# Reshaping a nanobody against Weissella acylphosphatase

An arginine, with its long side chain and positively charged tip, sits on a helix of our target, acylphosphatase from Weissella. Nearby are other charged residues, some hydrophobic ones and neighbouring strands. The binder is a 115-residue nanobody.

Target sequence: MQQAVRMNVFGRVQGVGFRWAARQLAERLNIKGYVVNKDDGSVLIEAQGEQADLRKFMAQVEIGPSNGTKVHHVMISSLEVNPEHTVFKIY

Starting nanobody: EVQLVESGGGLVQAGESLRLSCAASGSPSADDMFGWYRQPPGKQREGVAAIINDDIQVYAESVKGRFAISKANAKNTVYLQMNSLRPEDTAVYYCKVMDGIESYWGQGTQVTVSS

Backbone model:
């Protein structure tokens, strides 16, 4: 079953390869959507995929998707699935 | 409603091991994500390890190869085995469960690693 979430990721997450790592993870887990840096230093992710794969993606993001990142807090909310998402983009 | 109680913290010397337990009450789903987080003195809380669907483990890079997360479903208990402890592992360790998008946290257990 397809699900979608918005994740607002706070911590040492900009300028440390976070968005690149998130895309690599999304590609391995067949997650669609995007990742973007926010002006307040946080990172926004909108992620969509099969429920089990999406939960793996969320867990790895919460723990830190790569070396050099420190995720302190993630705010998660539900989204409606958008069939227009066909890849995972970095913005 | 899910309630989480951590135990197993204490004072140990560098290089020693400790095993934390997190007992969950209520009825968390087998599909829930269980995680361990820690808050070092004077710092913000950070993720340590998580287990999803009882068999998929993820770890923070700083603890890979030293810490192991596991779950005993019959007891609704999640464990964190912490080996080769270092002074920088000193923190209050929290258990977390995510049921859908809802998160529940334990009260925390203190781990202190002396050099």
């Amino acid at each position: 079953m397809q699900q979608a979430v918005r994740m607002n990721v706070f911590g040492r997450v900009q300028g440390v390869g976070f968005r690149w790592a998130a895309r690599q993870l999304a590609e391995r887990l067949n997650i669609k959507g995007y990742v973007v840096n926010k002006d307040d230093g946080s990172v926004l992710i909108e992620a969509q995929g099969e429920q089990a794969d999406l939960r793996k993606f969320m867990a790895q993001v919460e723990i830190g998707p790569s070396n050099g990142t420190k995720v302190h807090h993630v705010m998660i909310s539900s989204l409606e699935v958008n069939p227009e998402h066909t890849v995972f983009k970095i913005y | 409603e899910v309630q989480l109680v951590e135990s197993g913290g204490g004072l140990v010397q560098a290089g020693e091991s400790l095993r934390l337990s997190c007992a969950a009450s209520g009825s968390p789903s087998a599909d829930d994500m269980f995680g361990w987080y820690r808050q070092p003195p004077g710092k913000q809380r950070e993720g340590v390890a998580a287990i999803i669907n009882d068999d998929i483990q993820v770890y923070a890079e700083s603890v890979k190869g030293r810490f192991a997360i596991s779950k005993a479903n019959a007891k609704n208990t999640v464990y964190l085995q912490m080996n080769s402890l270092r002074p920088e592992d000193t923190a209050v360790y929290y258990c977390k469960v995510m049921d859908g998008i809802e998160s529940y946290w334990g009260q925390g257990t203190q781990v202190t690693v002396s050099s």

All structures and effects here are computed by a prediction model, and none is measured in an assay. Each round mutates the baseline, the best design so far, and is compared with it. Numbering runs sequentially along each chain, without an antibody scheme. Mutations are always in the binder.

## Round 1: Ile56Thr

Ile56Thr, in CDR2, has a large positive predicted effect. The starting nanobody cannot be placed confidently on the target, whereas the mutant can, with Thr56 resting against target Lys56. A smaller, more polar side chain may suit this charged neighbour. The mutant becomes the baseline.

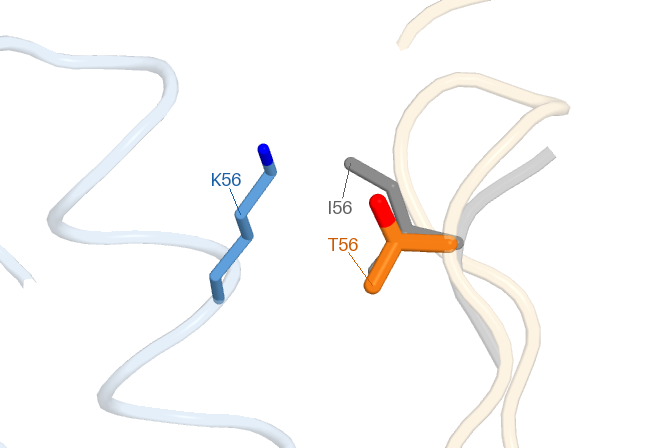
Ile56Thr beside target Lys56, with the old side chain gray, the new one orange and target residues blue. Each close-up shows one of several predicted models, with close polar atoms joined by dashes; the text goes by what most predictions agree on, which may be fewer bonds.

## Round 2: Val58Ser

For Val58Ser, also in CDR2, the predicted effect is strongly negative. Valine lies against target Gln60 and Ile63; with serine, the model finds no reliable binding arrangement. A small hydroxyl group probably cannot replace valine's hydrophobic contact. Val58 stays.

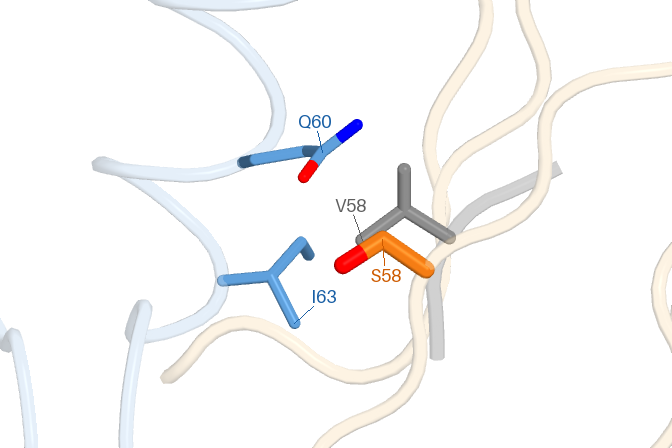
Val58Ser with target Gln60 and Ile63.

## Round 3: Asn53Thr, Tyr59Phe, Ile101Leu

Together, Asn53Thr and Tyr59Phe in CDR2 and Ile101Leu in CDR3 are predicted to be neutral. Position 53 gives up faint contacts with target Ala52, Arg55 and Lys56, while either ring at 59 only grazes target Ile63. Position 101 moves from target Ile76 and Ser77 to Ser77 and Ser78.

Binder Asp31 gains a hydrogen bond to target Gln51 and binder Asp54 a salt bridge to target Lys56, but binder Ile52 leaves target Ala59. These changes may cancel. The baseline stands.

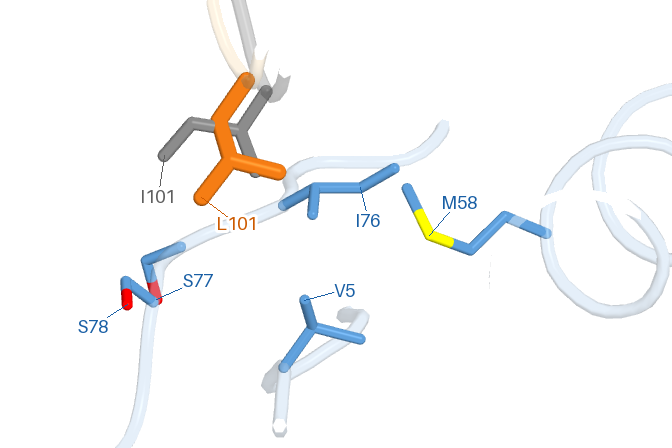
Ile101Leu with target Val5, Met58, Ile76, Ser77 and Ser78.

## Round 4: Lys96Arg

Lys96Arg, in CDR3, gives a negative predicted effect. Both residues form a salt bridge with target Glu62. Binder Asp31 gains packing and a salt bridge with target Arg55, but binder Ile101 loses target Ser77. Arginine's bulkier tip may nudge the loop, so charge alone seems insufficient. Lysine is kept.

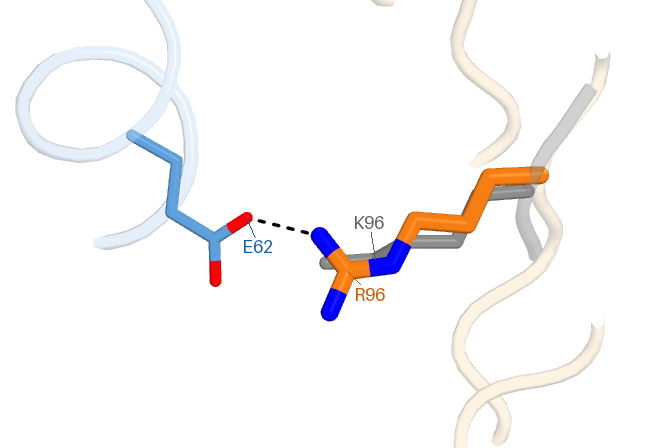
Lys96Arg with target Glu62.

## Round 5: Ile101Ser

The predicted effect of Ile101Ser is large and negative. Isoleucine sits against target Ile76 and Ser77, and with serine the complex becomes uncertain. This strand appears to need a sizeable hydrophobic partner. The mutation is dropped.

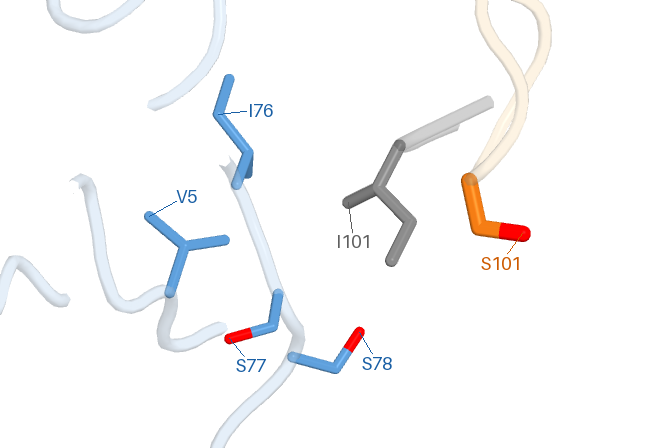
Ile101Ser, laid onto the earlier design's pose, with target Val5, Ile76, Ser77 and Ser78.

## Round 6: Ile101Leu

On its own, Ile101Leu has a neutral predicted effect. The contact again slides from target Ile76 and Ser77 to Ser77 and Ser78. Leucine matches isoleucine in size and hydrophobicity, which seem to matter more here than branching. The baseline is unchanged.

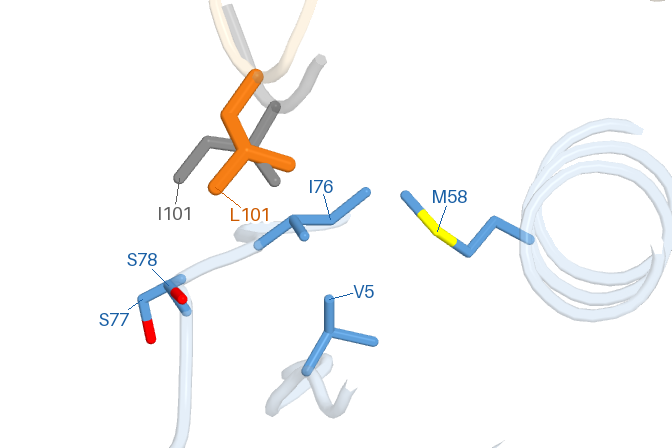
Ile101Leu with target Val5, Met58, Ile76, Ser77 and Ser78.

## Round 7: Ile52Asp, Asn53Glu, Thr56Asp

Ile52Asp, Asn53Glu and Thr56Asp, all in CDR2, have a strongly negative predicted effect. In the baseline, Ile52 lies on target Arg55 and Ala59, Asn53 brushes the same helix, and Thr56 meets target Lys56. The mutant has no dependable placement.

Acids might seem apt beside arginine and lysine, but clustered charges repel each other and are costly to bury. No single mutation can be blamed, and none is kept.

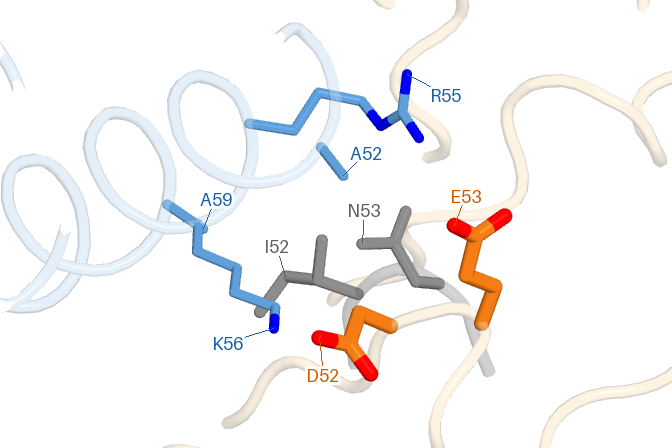
Ile52Asp and Asn53Glu with target Ala52, Arg55, Lys56 and Ala59.

## Round 8: Asp31Gln, Asn53Ile, Tyr59Val

Combining Asp31Gln in CDR1 with Asn53Ile and Tyr59Val yields a negative predicted effect. Position 31 loses its backbone hydrogen bond with target Arg55, Ile53 settles on target Lys56, and Val59 no longer reaches target Ile63.

The nanobody shifts: its Asp32, Ile52 and Met98 pick up target Arg55, Gln60 and Met58, respectively, while its Ile52, Thr56 and Val58 lose target Arg55, Lys56 and Gln60. The new contacts apparently fail to repay the old. The baseline holds.

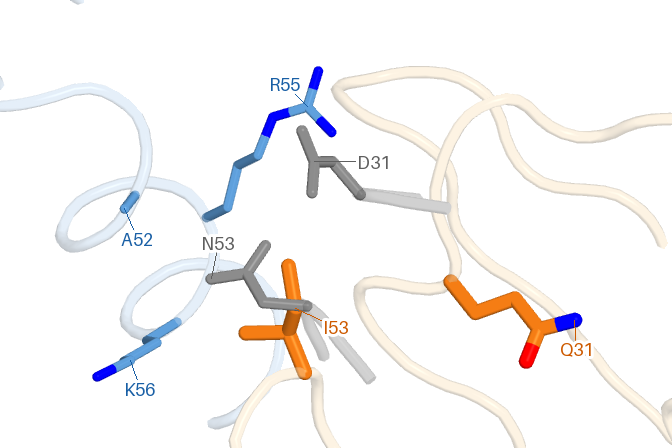
Asn53Ile and Asp31Gln with target Ala52, Arg55 and Lys56.

## Round 9: Asp54Glu, Ile101Leu, Ser103Asn

With Asp54Glu in CDR2 and Ile101Leu and Ser103Asn in CDR3, the predicted effect is positive. Positions 54 and 103 make no stable target contact before or after, and Leu101 again lies on target Ser77 and Ser78. Binder Met98 gains target Met58, while binder Asp31 loses its backbone hydrogen bond with target Arg55.

Ile101Leu alone was neutral, so the other mutations or the combination presumably matter, though the contacts do not show how. All three enter the baseline.

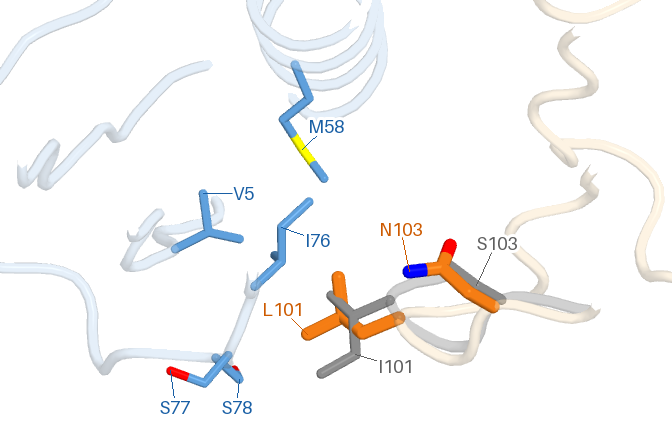
Ile101Leu and Ser103Asn with target Val5, Met58, Ile76, Ser77 and Ser78.

## Round 10: Asp31Arg, Lys96Leu, Gly100Leu

A large negative predicted effect follows from Asp31Arg, Lys96Leu and Gly100Leu. The baseline has salt bridges from Asp31 to target Arg55 and from Lys96 to target Glu62, while Gly100, in CDR3, skims target Arg55. The mutant cannot be positioned with confidence. Charge reversal, charge removal and added bulk could each contribute. All are discarded.

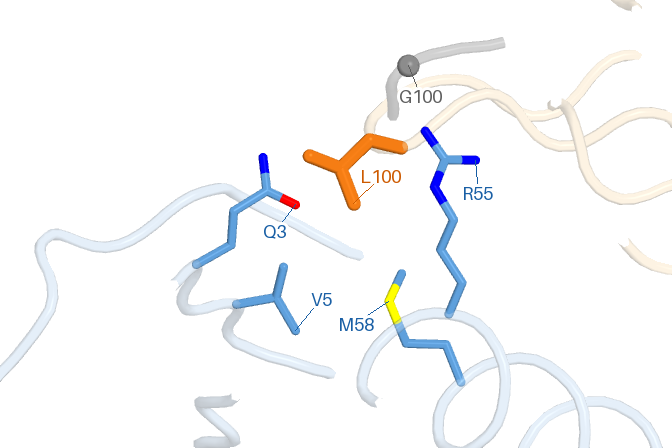
Gly100Leu with target Gln3, Val5, Arg55 and Met58.

## Round 11: Ile52Thr

Ile52Thr comes out negative in the prediction. Isoleucine covers target Ala59, whereas threonine touches target Lys56 instead. The swap that helped at binder position 56 does not transfer, probably because alanine's methyl group favors a nonpolar partner. Ile52 remains.

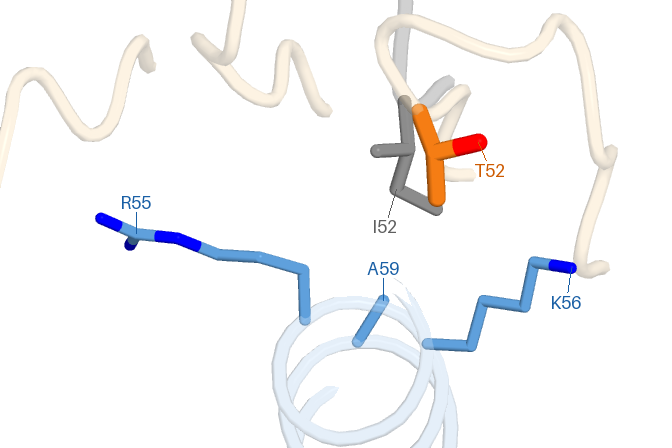
Ile52Thr with target Arg55, Lys56 and Ala59.

## Round 12: Asp31Glu, Thr56Val, Met98Leu

Asp31Glu, Thr56Val and the CDR3 mutation Met98Leu have a negative predicted effect. The salt bridge from position 31 to target Arg55 fades to a glancing contact. Val56 still meets target Lys56, but position 98 trades target Met58 for Ile76, and binder Ile52 loses target Ala59. Even conservative changes can evidently disturb the fit. The baseline is retained.

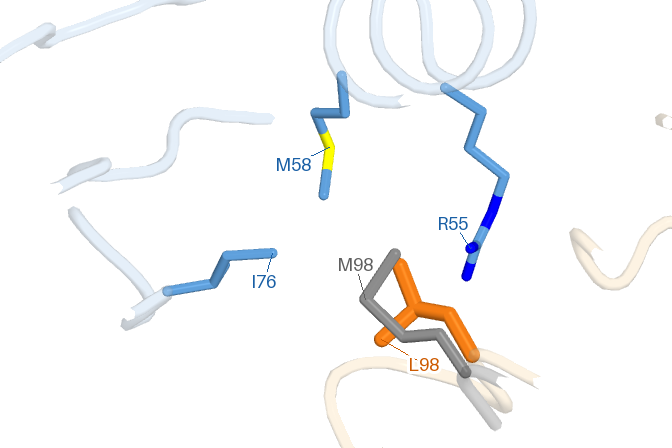
Met98Leu with target Arg55, Met58 and Ile76.

## Round 13: Met33Gln

For Met33Gln, in CDR1, the predicted effect is neutral. Both side chains rest on target Ala59, and their similar length and flexibility may make them interchangeable. Methionine stays.

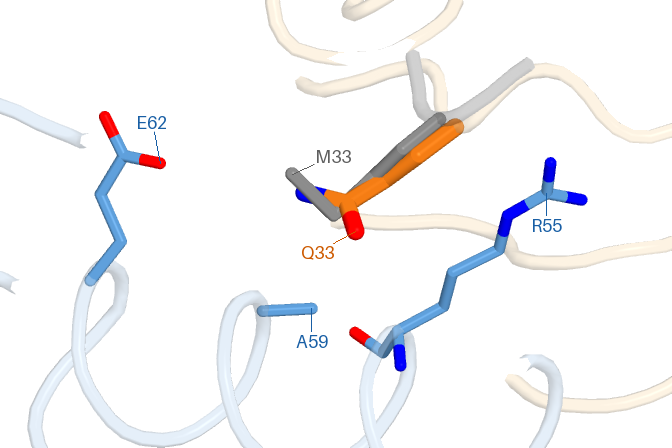
Met33Gln with target Arg55, Ala59 and Glu62.

## Round 14: Thr56Asp, Gly100Met, Leu101Ile

The prediction for Thr56Asp, Gly100Met and Leu101Ile is negative. Asp56 keeps its contact with target Lys56 and adds a salt bridge. However, Met100 loses glycine's light touch on target Arg55, and Ile101 only grazes target Ile76, leaving Ser77 and Ser78.

Binder Ile52 gains target Lys56, binder Met98 moves from target Met58 to Ala59 and Glu62, and binder Tyr37 loses target Ile63. The lost packing may outweigh the new salt bridge. Nothing carries forward.

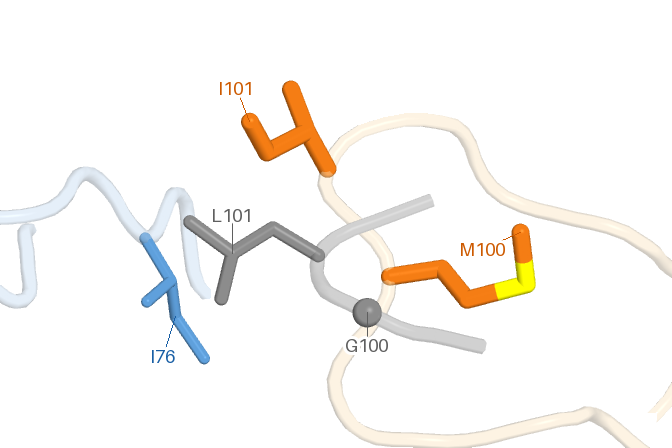
Leu101Ile and Gly100Met with target Ile76, the old binder laid onto the new pose.

## Round 15: Met33Ile, Asn53Leu, Asp99Lys

Met33Ile, Asn53Leu and the CDR3 mutation Asp99Lys produce a large positive predicted effect. Ile33 keeps target Ala59 and adds Arg55. Position 53 has no lasting contact either way, while Lys99 brushes target Arg55, which aspartate did not. Binder Asp31 now packs against that arginine, and both it and binder Met98 gain backbone hydrogen bonds with it.

CDR1 and CDR3 seem to close around the arginine, though no mutation can be credited alone. This becomes the baseline.

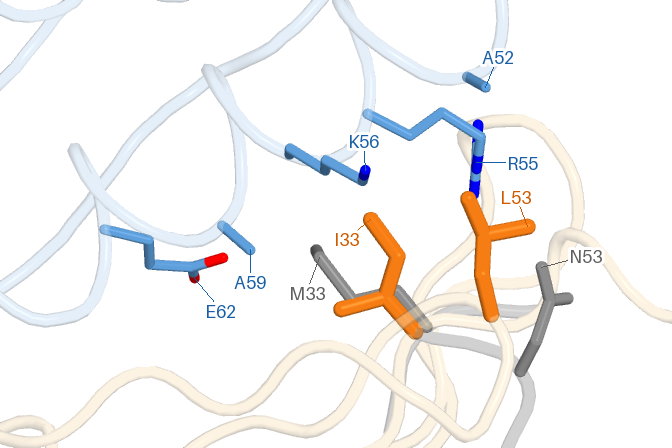
Met33Ile and Asn53Leu with target Ala52, Arg55, Lys56, Ala59 and Glu62.

## Round 16: Ala50Trp

Ala50Trp, in CDR2, has a strongly negative predicted effect. Alanine touches target Ile63; tryptophan also reaches target Ala59 and Glu62 and hydrogen-bonds to the Ala59 backbone. But binder Asp31 loses its hydrogen bond to target Gln51 and its packing on Arg55, and binder Ile33 leaves target Ala59. The ring probably wedges CDR1 away. Alanine is kept.

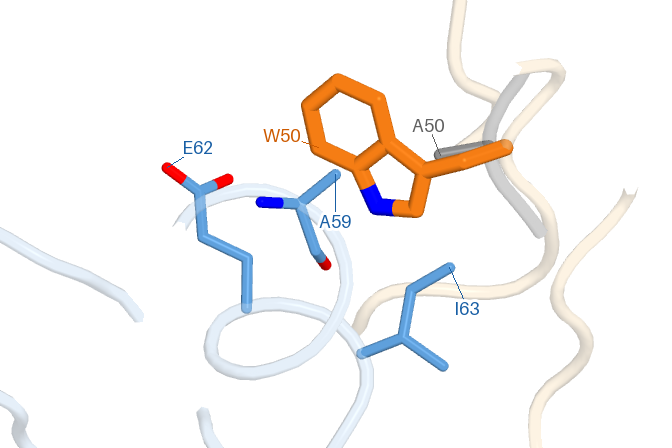
Ala50Trp with target Ala59, Glu62 and Ile63.

## What this target wants

The best design is the round 15 baseline, carrying Met33Ile, Asn53Leu, Asp54Glu, Ile56Thr, Asp99Lys, Ile101Leu and Ser103Asn. Its interface is modelled confidently, and it is predicted to be far better than the start.

Final nanobody: EVQLVESGGGLVQAGESLRLSCAASGSPSADDIFGWYRQPPGKQREGVAAIILEDTQVYAESVKGRFAISKANAKNTVYLQMNSLRPEDTAVYYCKVMKGLENYWGQGTQVTVSS

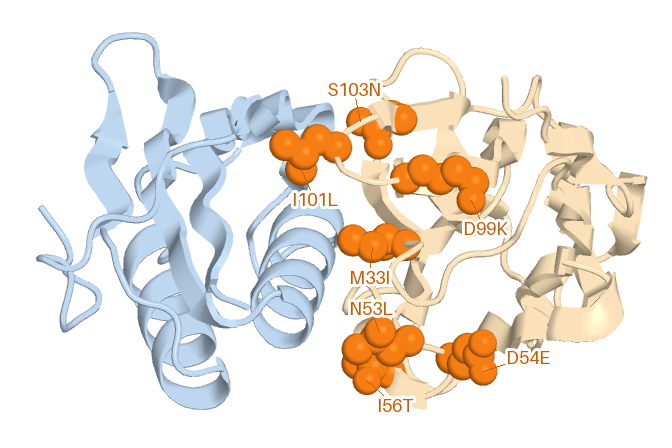
The final complex, with the target pale blue, the binder pale orange and side chains that differ from the start as orange spheres.

The predictions favor surrounding target Arg55 with packing from binder Asp31 and Ile33, and backbone hydrogen bonds involving binder Asp31, Met98 and Gly100. Along the helix, they favor hydrophobic Ile52 on target Ala59, Val58 and a small Ala50 on target Ile63, Met98 on target Met58, and threonine at 56 against target Lys56. Binder position 101 suits leucine or isoleucine against the target's Ile76–Ser78 strand.

Target Glu62 pairs best with lysine at binder position 96 and also hydrogen-bonds to framework Tyr37. Framework Gln44 and Arg45 meet target His72, Glu46 pairs with target Lys70, and Glu61 touches target Asn67, though no round tests these.

The predictions disfavor small polar residues at binder positions 52, 58 and 101, tryptophan at 50 and arginine at 96. With less certainty, since these come in combinations, they also argue against clustering acids in CDR2 or replacing Asp31 or Gly100.